# Side-chain swaps in a nanobody against a SocA-like Panacea domain protein

The target is an antitoxin SocA-like Panacea domain-containing protein from Gammaproteobacteria, possibly a single domain of it.

Target sequence: MFSEEKATHMASYLLIRRGGRMSYMKLLKLLYLAEREALVKWGESMSGDKFVSMPHGPVMSSTYDLIQGGNDIWGRFITSEANYEVSLKGGILEDDLDELSLSETKILDRVFEGFGTMRRWEIVNYTHEHCKEWQDPDGSSFPIKTLDILLAKGVSNDTATALLQQGAEQTQLKLMKQILV

The site combines helical residues (R17, R18, K26, F112, R120–E122, V124, N125, H128), strand residues R21 and E85, and loops around H56, Y84 and G116–R119.

The binder is a 124-residue nanobody, numbered sequentially along its chain, and it starts without a reliable docked position.

Starting design: QVQLVESGGGSVQAGGSLRLSCAASGSISSLIAVAWFRQAPGKGREGVAVIFRGAYYADAVKGRFTISQDNAKNTLYLQMNSLKPEDTAMYYCAAEKKGGTVTEGDSGDDIDYWGQGTQVTVSS

Co-folded model of the target and the binder:
Amino acid sequence: MFSEEKATHMASYLLIRRGGRMSYMKLLKLLYLAEREALVKWGESMSGDKFVSMPHGPVMSSTYDLIQGGNDIWGRFITSEANYEVSLKGGILEDDLDELSLSETKILDRVFEGFGTMRRWEIVNYTHEHCKEWQDPDGSSFPIKTLDILLAKGVSNDTATALLQQGAEQTQLKLMKQILV
Amino acid sequence: QVQLVESGGGSVQAGGSLRLSCAASGSISSLIAVAWFRQAPGKGREGVAVIFRGAYYADAVKGRFTISQDNAKNTLYLQMNSLKPEDTAMYYCAAEKKGGTVTEGDSGDDIDYWGQGTQVTVSS
Repeated sequence: MFSEEKATHMASYLLIRRGGRMSYMKLLKLLYLAEREALVKWGESMSGDKFVSMPHGPVMSSTYDLIQGGNDIWGRFITSEANYEVSLKGGILEDDLDELSLSETKILDRVFEGFGTMRRWEIVNYTHEHCKEWQDPDGSSFPIKTLDILLAKGVSNDTATALLQQGAEQTQLKLMKQILV
Repeated sequence: QVQLVESGGGSVQAGGSLRLSCAASGSISSLIAVAWFRQAPGKGREGVAVIFRGAYYADAVKGRFTISQDNAKNTLYLQMNSLKPEDTAMYYCAAEKKGGTVTEGDSGDDIDYWGQGTQVTVSS
């Protein structure tokens, strides 16, 4: 289940690391690569978003829509700018990002250290060449299965299936705890 | 080093068409993407269309504008149809080179080469 607050805090974290502003194309690719790492680690994404292949590489579907249209949650943290950029609103500090665990910020840090200085078309080109789950769409988009992400990362089919089952069980437990508390 | 020179701007009535050209010279094999940007009075510069393996467009111009290139002439084009007064702006040809990192002092604009611009004015 998609969490707008989690996705917003993940994006805000990367914006803090970048100095408060970046191309939204770079932001989407960094987020996608972070979700790729979370799937390998936990069998589930951090935000619960869906993944799609688009002409400029893989994206998180609901997060892409937030960048285009925004909402009250996203808009408290992030502003759309000219030249296809987004910026963090003033006064937002890392401590305000309370949807992020330490393990999640470690993933975001690792992805930023590996890819955060790539220019927008270079990171798009990287995802075309190295994210084997991505398929070049013919003017539209294709869904990306989480199994295919794990296989592309070199996880065996049996391990990937077990990992995704474990992730689904953890998501159900989190939802049950929210309902009972 | 790459040089970009725009031409084809001018004045046109709403509903009309214009075709912009951008002649590229120099180390053009070093480019990963070529694009058109525009800047309206009092506004920031915004992307209009880009070629990166294929053509992609800003929502405001989809279906009306077509970006293309002629490799034999090293020329980038922007065909602008069904023009609106909102399309009035200085139009810039732009290019990004291969194999770079974010330059010092650059907060988010990865463009390495800009043309001087050509004015498009659309009257009602």

All structures and binding changes here are computed, not measured. Each mutant is built on, and compared with, the current lead.

## E96Q

This swap removes a negative charge from the binder's CDR3, which has no dependable contacts yet. The predicted call for E96Q: binding is down. The mutant also lacks a settled position, so contacts offer no explanation.

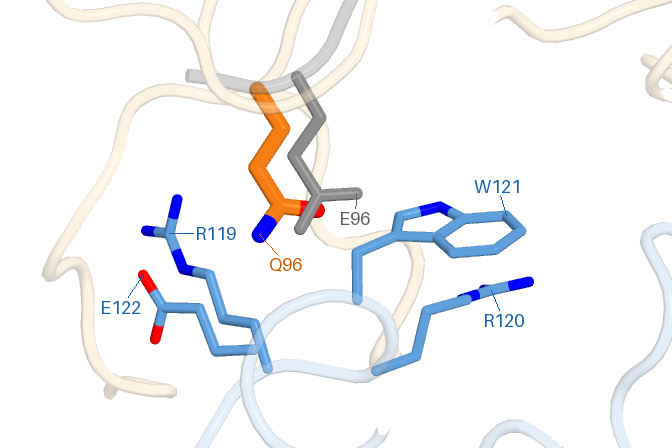
E96Q near target R119–E122, with the old side chain gray, the new one orange and target residues blue. Dashes in these pictures mark polar contacts in a single prediction; a bond that most other predictions lack is treated as absent in the text.

## G100W

A flexible CDR3 glycine with no established partner becomes a bulky tryptophan. Swapped into the current lead, G100W impairs modelled binding. Docking stays uncertain; the ring may be too large for this part of the loop.

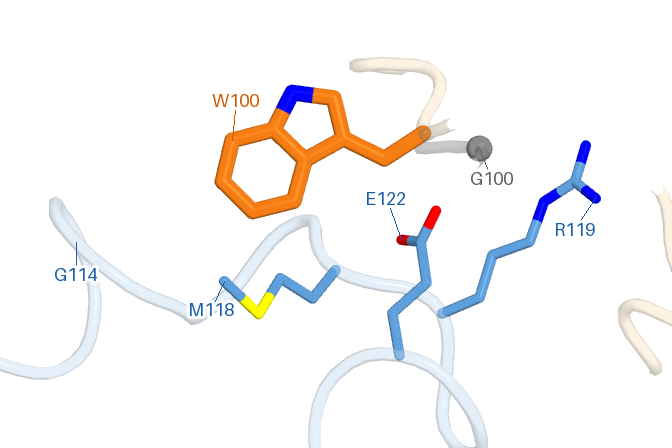
G100W beside target G114, M118, R119 and E122.

## G100W and D112W

The same tryptophan comes with a second one, replacing a CDR3 aspartate that also has no known contacts. The computed effect is unfavorable for binding. The added aromatic surface yields no convincing complex.

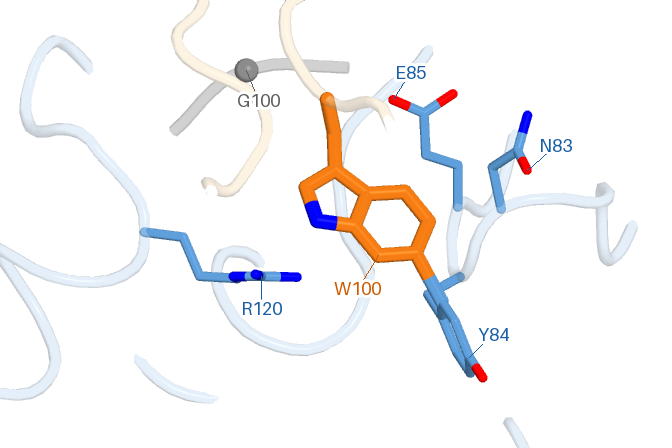
G100W near target N83, Y84, E85 and R120, with the old binder overlaid on the new pose.

## R53K and K97S

CDR2 trades arginine for lysine, while CDR3 loses a positive charge; neither old residue has a defined partner. Following these swaps, the binder is predicted to bind about as strongly as before. Its placement remains unresolved, and the starting design stays the lead.

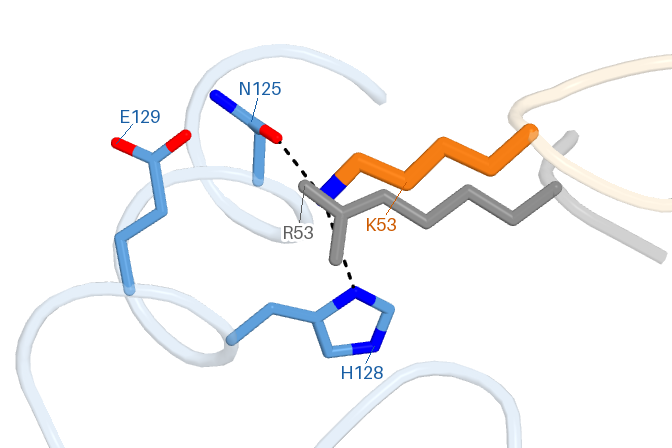
R53K beside target N125, H128 and E129.

## A33D and G100E

Two small residues without assigned contacts, in CDR1 and CDR3, become acidic. This variant's predicted affinity sinks below the current lead's. With no trustworthy complex, neither swap can be singled out.

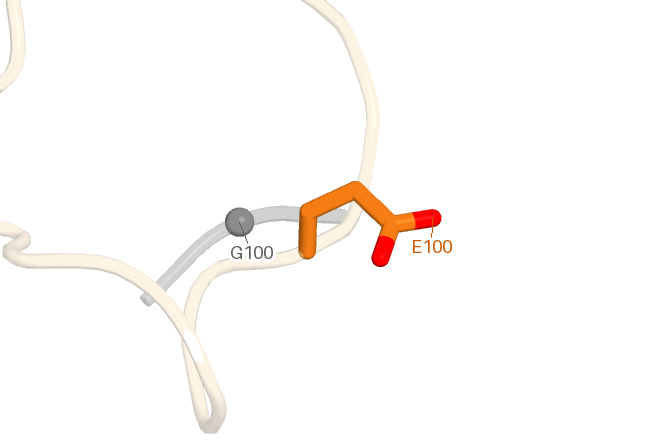
G100E with the old binder overlaid on the new pose, and no target residue close enough to draw.

## R53K

The CDR2 arginine, still without a defined partner, becomes lysine on its own. Once R53K is made, the modelled interaction is strengthened, and this mutant becomes the lead.

The nanobody now docks convincingly, with K53 hydrogen-bonding to target N125 and H128. Lysine's compact amine may fit these helix residues better than arginine's broad tip. By comparison, K97S appears to have cancelled this benefit earlier.

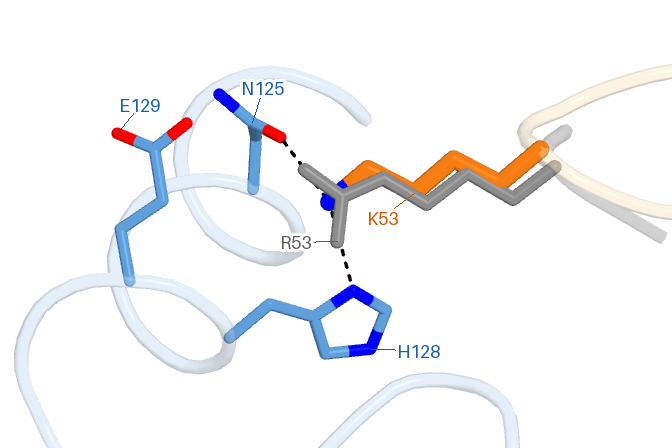
R53K next to target N125, H128 and E129.

## V102D

V102 in CDR3 rests against target R18, T117 and R119, and shares a backbone hydrogen bond with T117. The predicted call for V102D: binding is sharply up, and the swap is kept.

D102 retains the backbone bond and the R119 contact, and adds salt bridges to target R18 and K26. Valine left this basic patch without a countercharge, so supplying one probably explains the gain. Nearby, binder T101 gains a backbone hydrogen bond to R119 as D110 loses one.

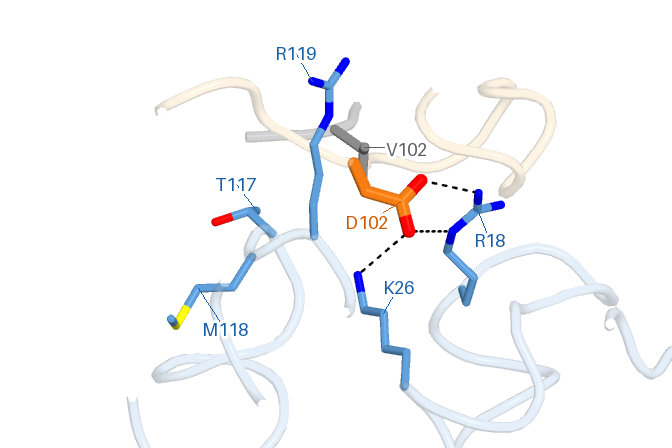
V102D among target R18, K26, T117, M118 and R119.

## G99L

G99 in CDR3 hydrogen-bonds through its backbone to target E122. Swapped into the current lead, leucine severely impairs predicted binding. Reliable docking disappears, perhaps because the loop needs glycine's small size or unusual backbone angles here.

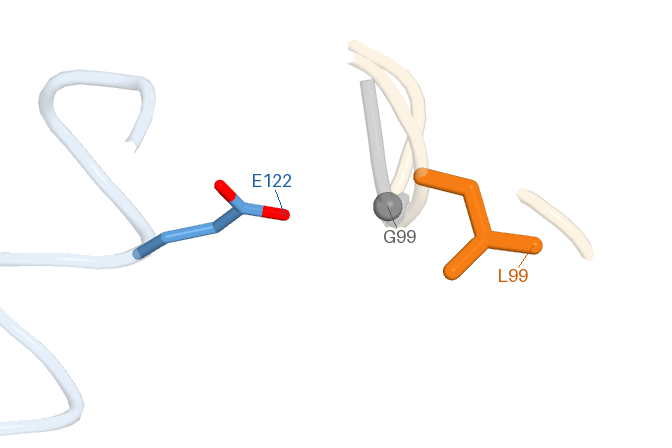
G99L beside target E122.

## D110E

D110 in CDR3 lies against target R119, forms a salt bridge with it and hydrogen-bonds to the R120 backbone. The computed effect of lengthening it is unfavorable for binding.

E110 keeps the packing and hydrogen bond but loses the salt bridge, and binder T101 loses its bond to R119. A new bridge from binder E96 to target R120 does not compensate. The extra carbon likely puts the charge out of register.

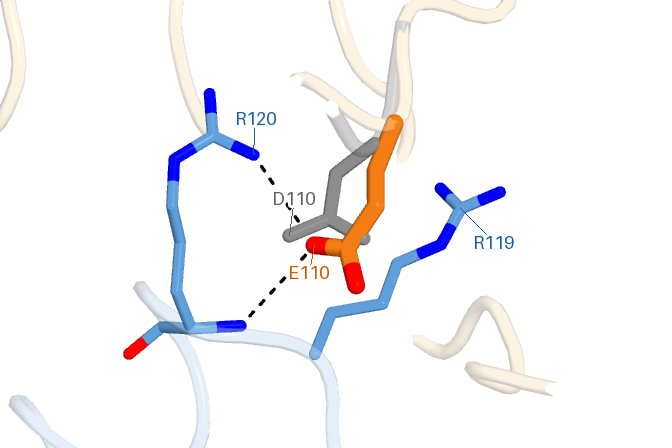
D110E with target R119 and R120.

## S107M

S107 in CDR3 only grazes target R18, R21 and E85. Following S107M, the binder is expected to bind about as strongly as before. Methionine merely brushes E85, apparently finding no greasy pocket on this charged surface, and is not adopted.

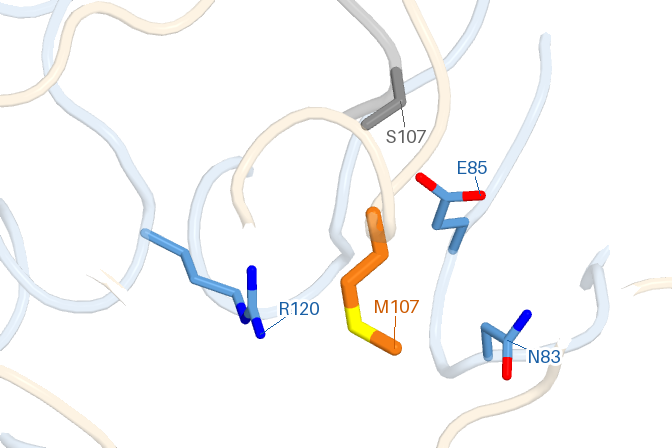
S107M near target N83, E85 and R120, with the old binder overlaid on the new pose.

## F52D

F52 in CDR2 sits against target W121, V124 and N125. The F52D variant's predicted affinity falls far below the current lead's. No stable placement survives, probably because a small charged group cannot replace a ring covering this largely hydrophobic patch.

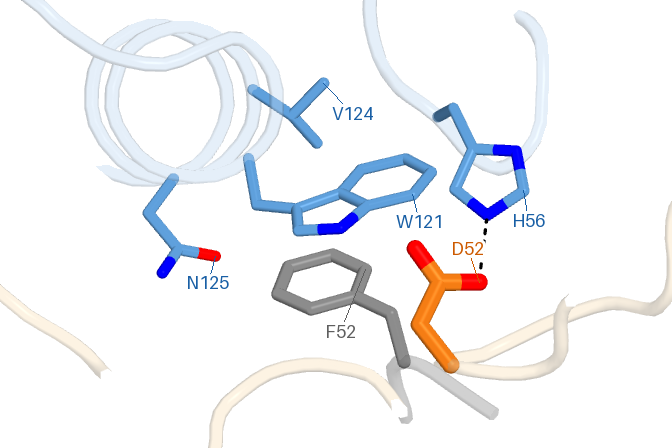
F52D facing target H56, W121, V124 and N125.

## E104T and S107H

In CDR3, E104 leans on target R18 and G19, while S107 skims R18, R21 and E85. Once both swaps are made, the modelled interaction is roughly preserved, and the lead stays.

T104 still touches R18, and H107 settles against R21. Backbone hydrogen bonds are gained and lost along the loop, plausibly balancing out.

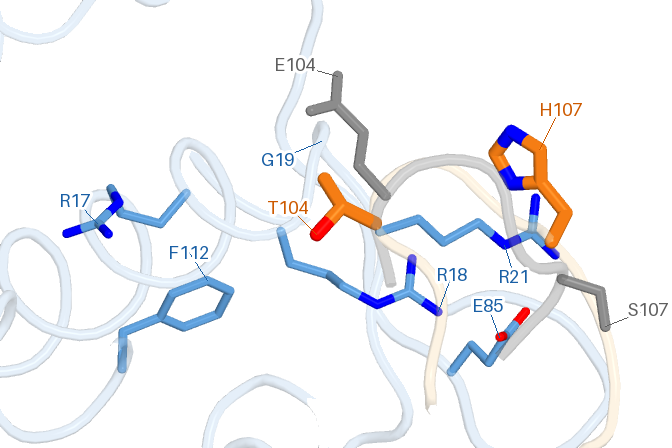
E104T and S107H near target R17, R18, G19, R21, E85 and F112.

## D102N

D102 bridges to target R18 and K26, touches R119 and bonds to the T117 backbone. Asparagine has a similar shape without the charge. The predicted call for D102N: binding is down.

N102 keeps the T117 bond and makes a backbone hydrogen bond to R18, but both salt bridges vanish. Although binder D106 now pairs with R18, the charge at 102 appears to matter in its own right.

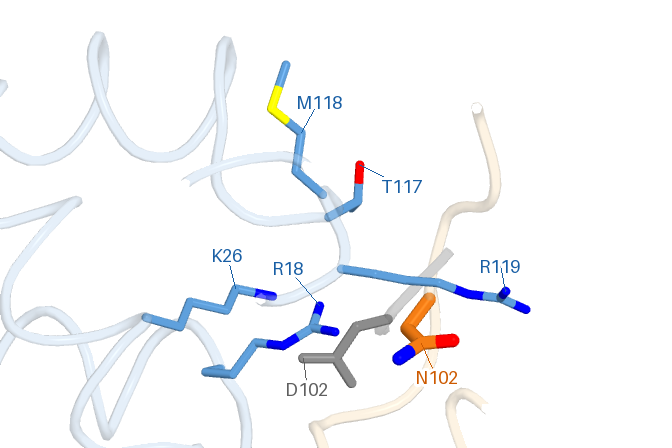
D102N among target R18, K26, T117, M118 and R119.

## I32H, D102S and E104D

I32 in CDR1 contacts target W121 and E122, D102 holds R18 and K26, and E104 rests on R18 and G19. Swapped into the current lead, this trio greatly impairs computed binding.

The complex is no longer credible. Losing the charge at 102 likely contributes, but the three effects cannot be separated.

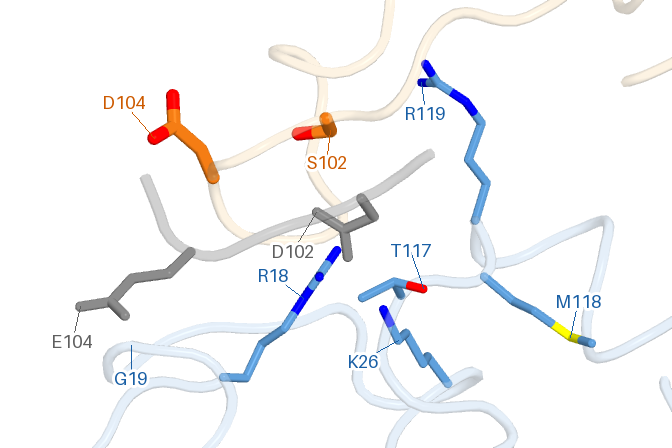
D102S and E104D near target R18, G19, K26 and T117–R119.

## E104K, S107A and G108I

Along CDR3, E104 touches target R18 and G19, S107 makes only glancing contacts, and the G108 backbone hydrogen-bonds to E85 and R120. The predicted effect is favorable for binding, and all three swaps carry forward.

K104 stays against R18, A107 nestles against E85 with a backbone hydrogen bond, and I108 just reaches target N83. Framework residues R45 and G47 gain backbone bonds to N83, while D106 and D109 lose theirs to R18 and R120. The binder may be seated better overall, though no single swap can take credit.

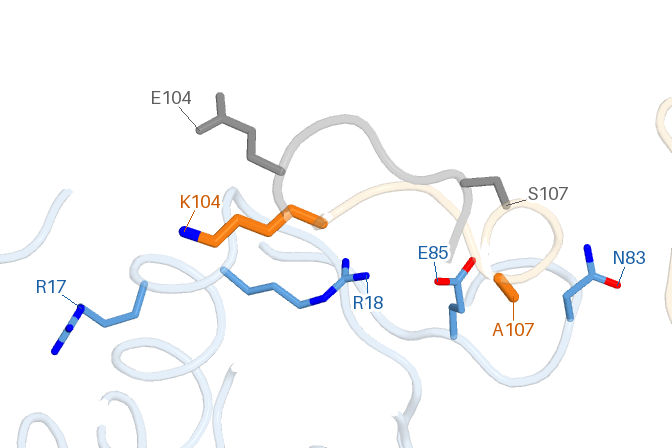
S107A and E104K near target R17, R18, N83 and E85, with the old binder overlaid on the new pose.

## D106E

D106 in CDR3 packs and forms a salt bridge with target R21, close to the like-charged E85. Following D106E, modelled binding is about as strong as before. Glutamate keeps both the attraction and the repulsion, suggesting that length matters little here. The lead retains aspartate.

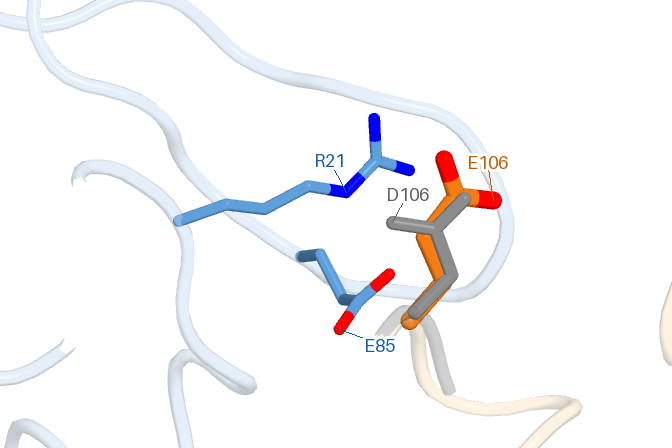
D106E with target R21 and E85.

## Y57S and G100A

Y57 in CDR2 makes a backbone hydrogen bond to target Y84, and G100 lightly touches T117 and R119. This variant's predicted affinity rises above the current lead's, and both swaps are kept.

S57 has no persistent contact, while A100 rests on R119. Binder D59 takes up backbone bonding to Y84, and E96 gains a hydrogen bond to target W121. A methyl at 100 may fit where tryptophan and glutamate seemed not to, but those were tried in the starting design, and Y57S could contribute here.

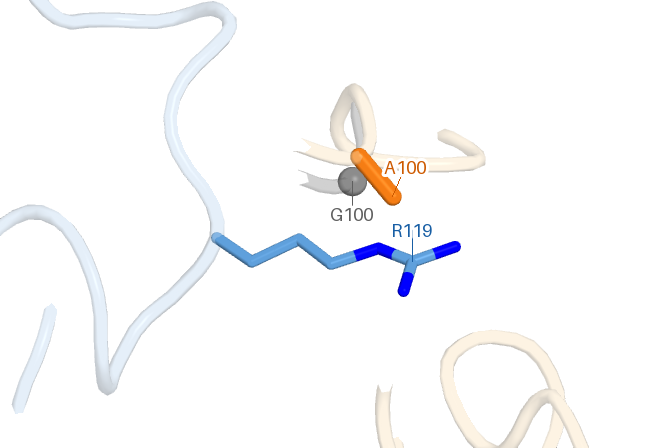
G100A beside target R119.

## V50I and F52L

In CDR2, V50 touches target W121, and F52 spans H56, W121, V124 and N125. Once these swaps are made, the computed interaction is undermined.

I50 still meets W121, but L52 reaches only W121 and V124. Binder K53 loses its bond to N125, and A58 and D59 release Y84. Together with F52D, this suggests that the ring's breadth matters, although V50I may share the blame.

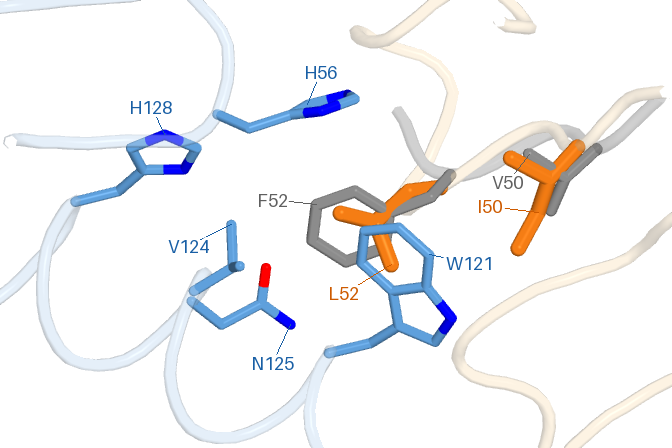
F52L and V50I against target H56, W121, V124, N125 and H128.

## What the target wants from a binder

The best design carries R53K, Y57S, G100A, V102D, E104K, S107A and G108I. It has a confidently modelled interface and is predicted to bind far better than the start.

Final design: QVQLVESGGGSVQAGGSLRLSCAASGSISSLIAVAWFRQAPGKGREGVAVIFKGAYSADAVKGRFTISQDNAKNTLYLQMNSLKPEDTAMYYCAAEKKGATDTKGDAIDDIDYWGQGTQVTVSS

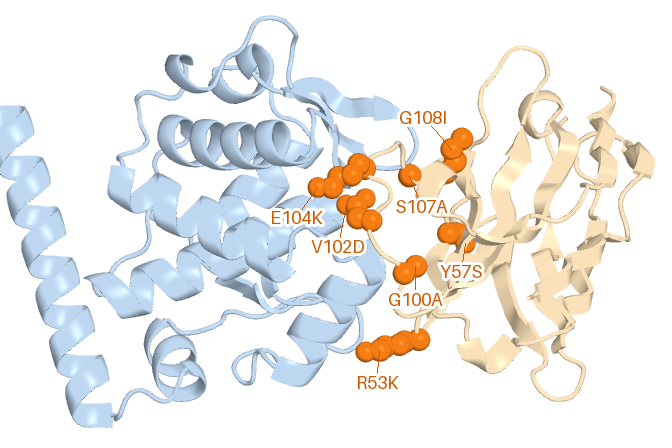
The final complex, with the target pale blue, the binder pale orange and side chains changed from the start as orange spheres.

The predictions favor acidic CDR3 residues facing the target's basic side chains. Aspartate at 102, pairing with R18 and K26, gives the largest gain. Aspartate also suits 110, opposite R119, while either acid serves at 106, opposite R21. Binder E96 and D112 add salt bridges to R120 and R119.

Around target W121, the models favor a hydrophobic cover from binder I32, A33, V50 and the aromatic F52, with K53 alongside bonding to N125 and H128. Backbone hydrogen bonds secure the N83–E85 edge. Glycine is favored at 99 and a small residue at 100, while 104 and 107 appear more tolerant.

The predictions argue against bulk at 99 or 100, removing the charge at 102, lengthening D110, and giving up the ring at 52.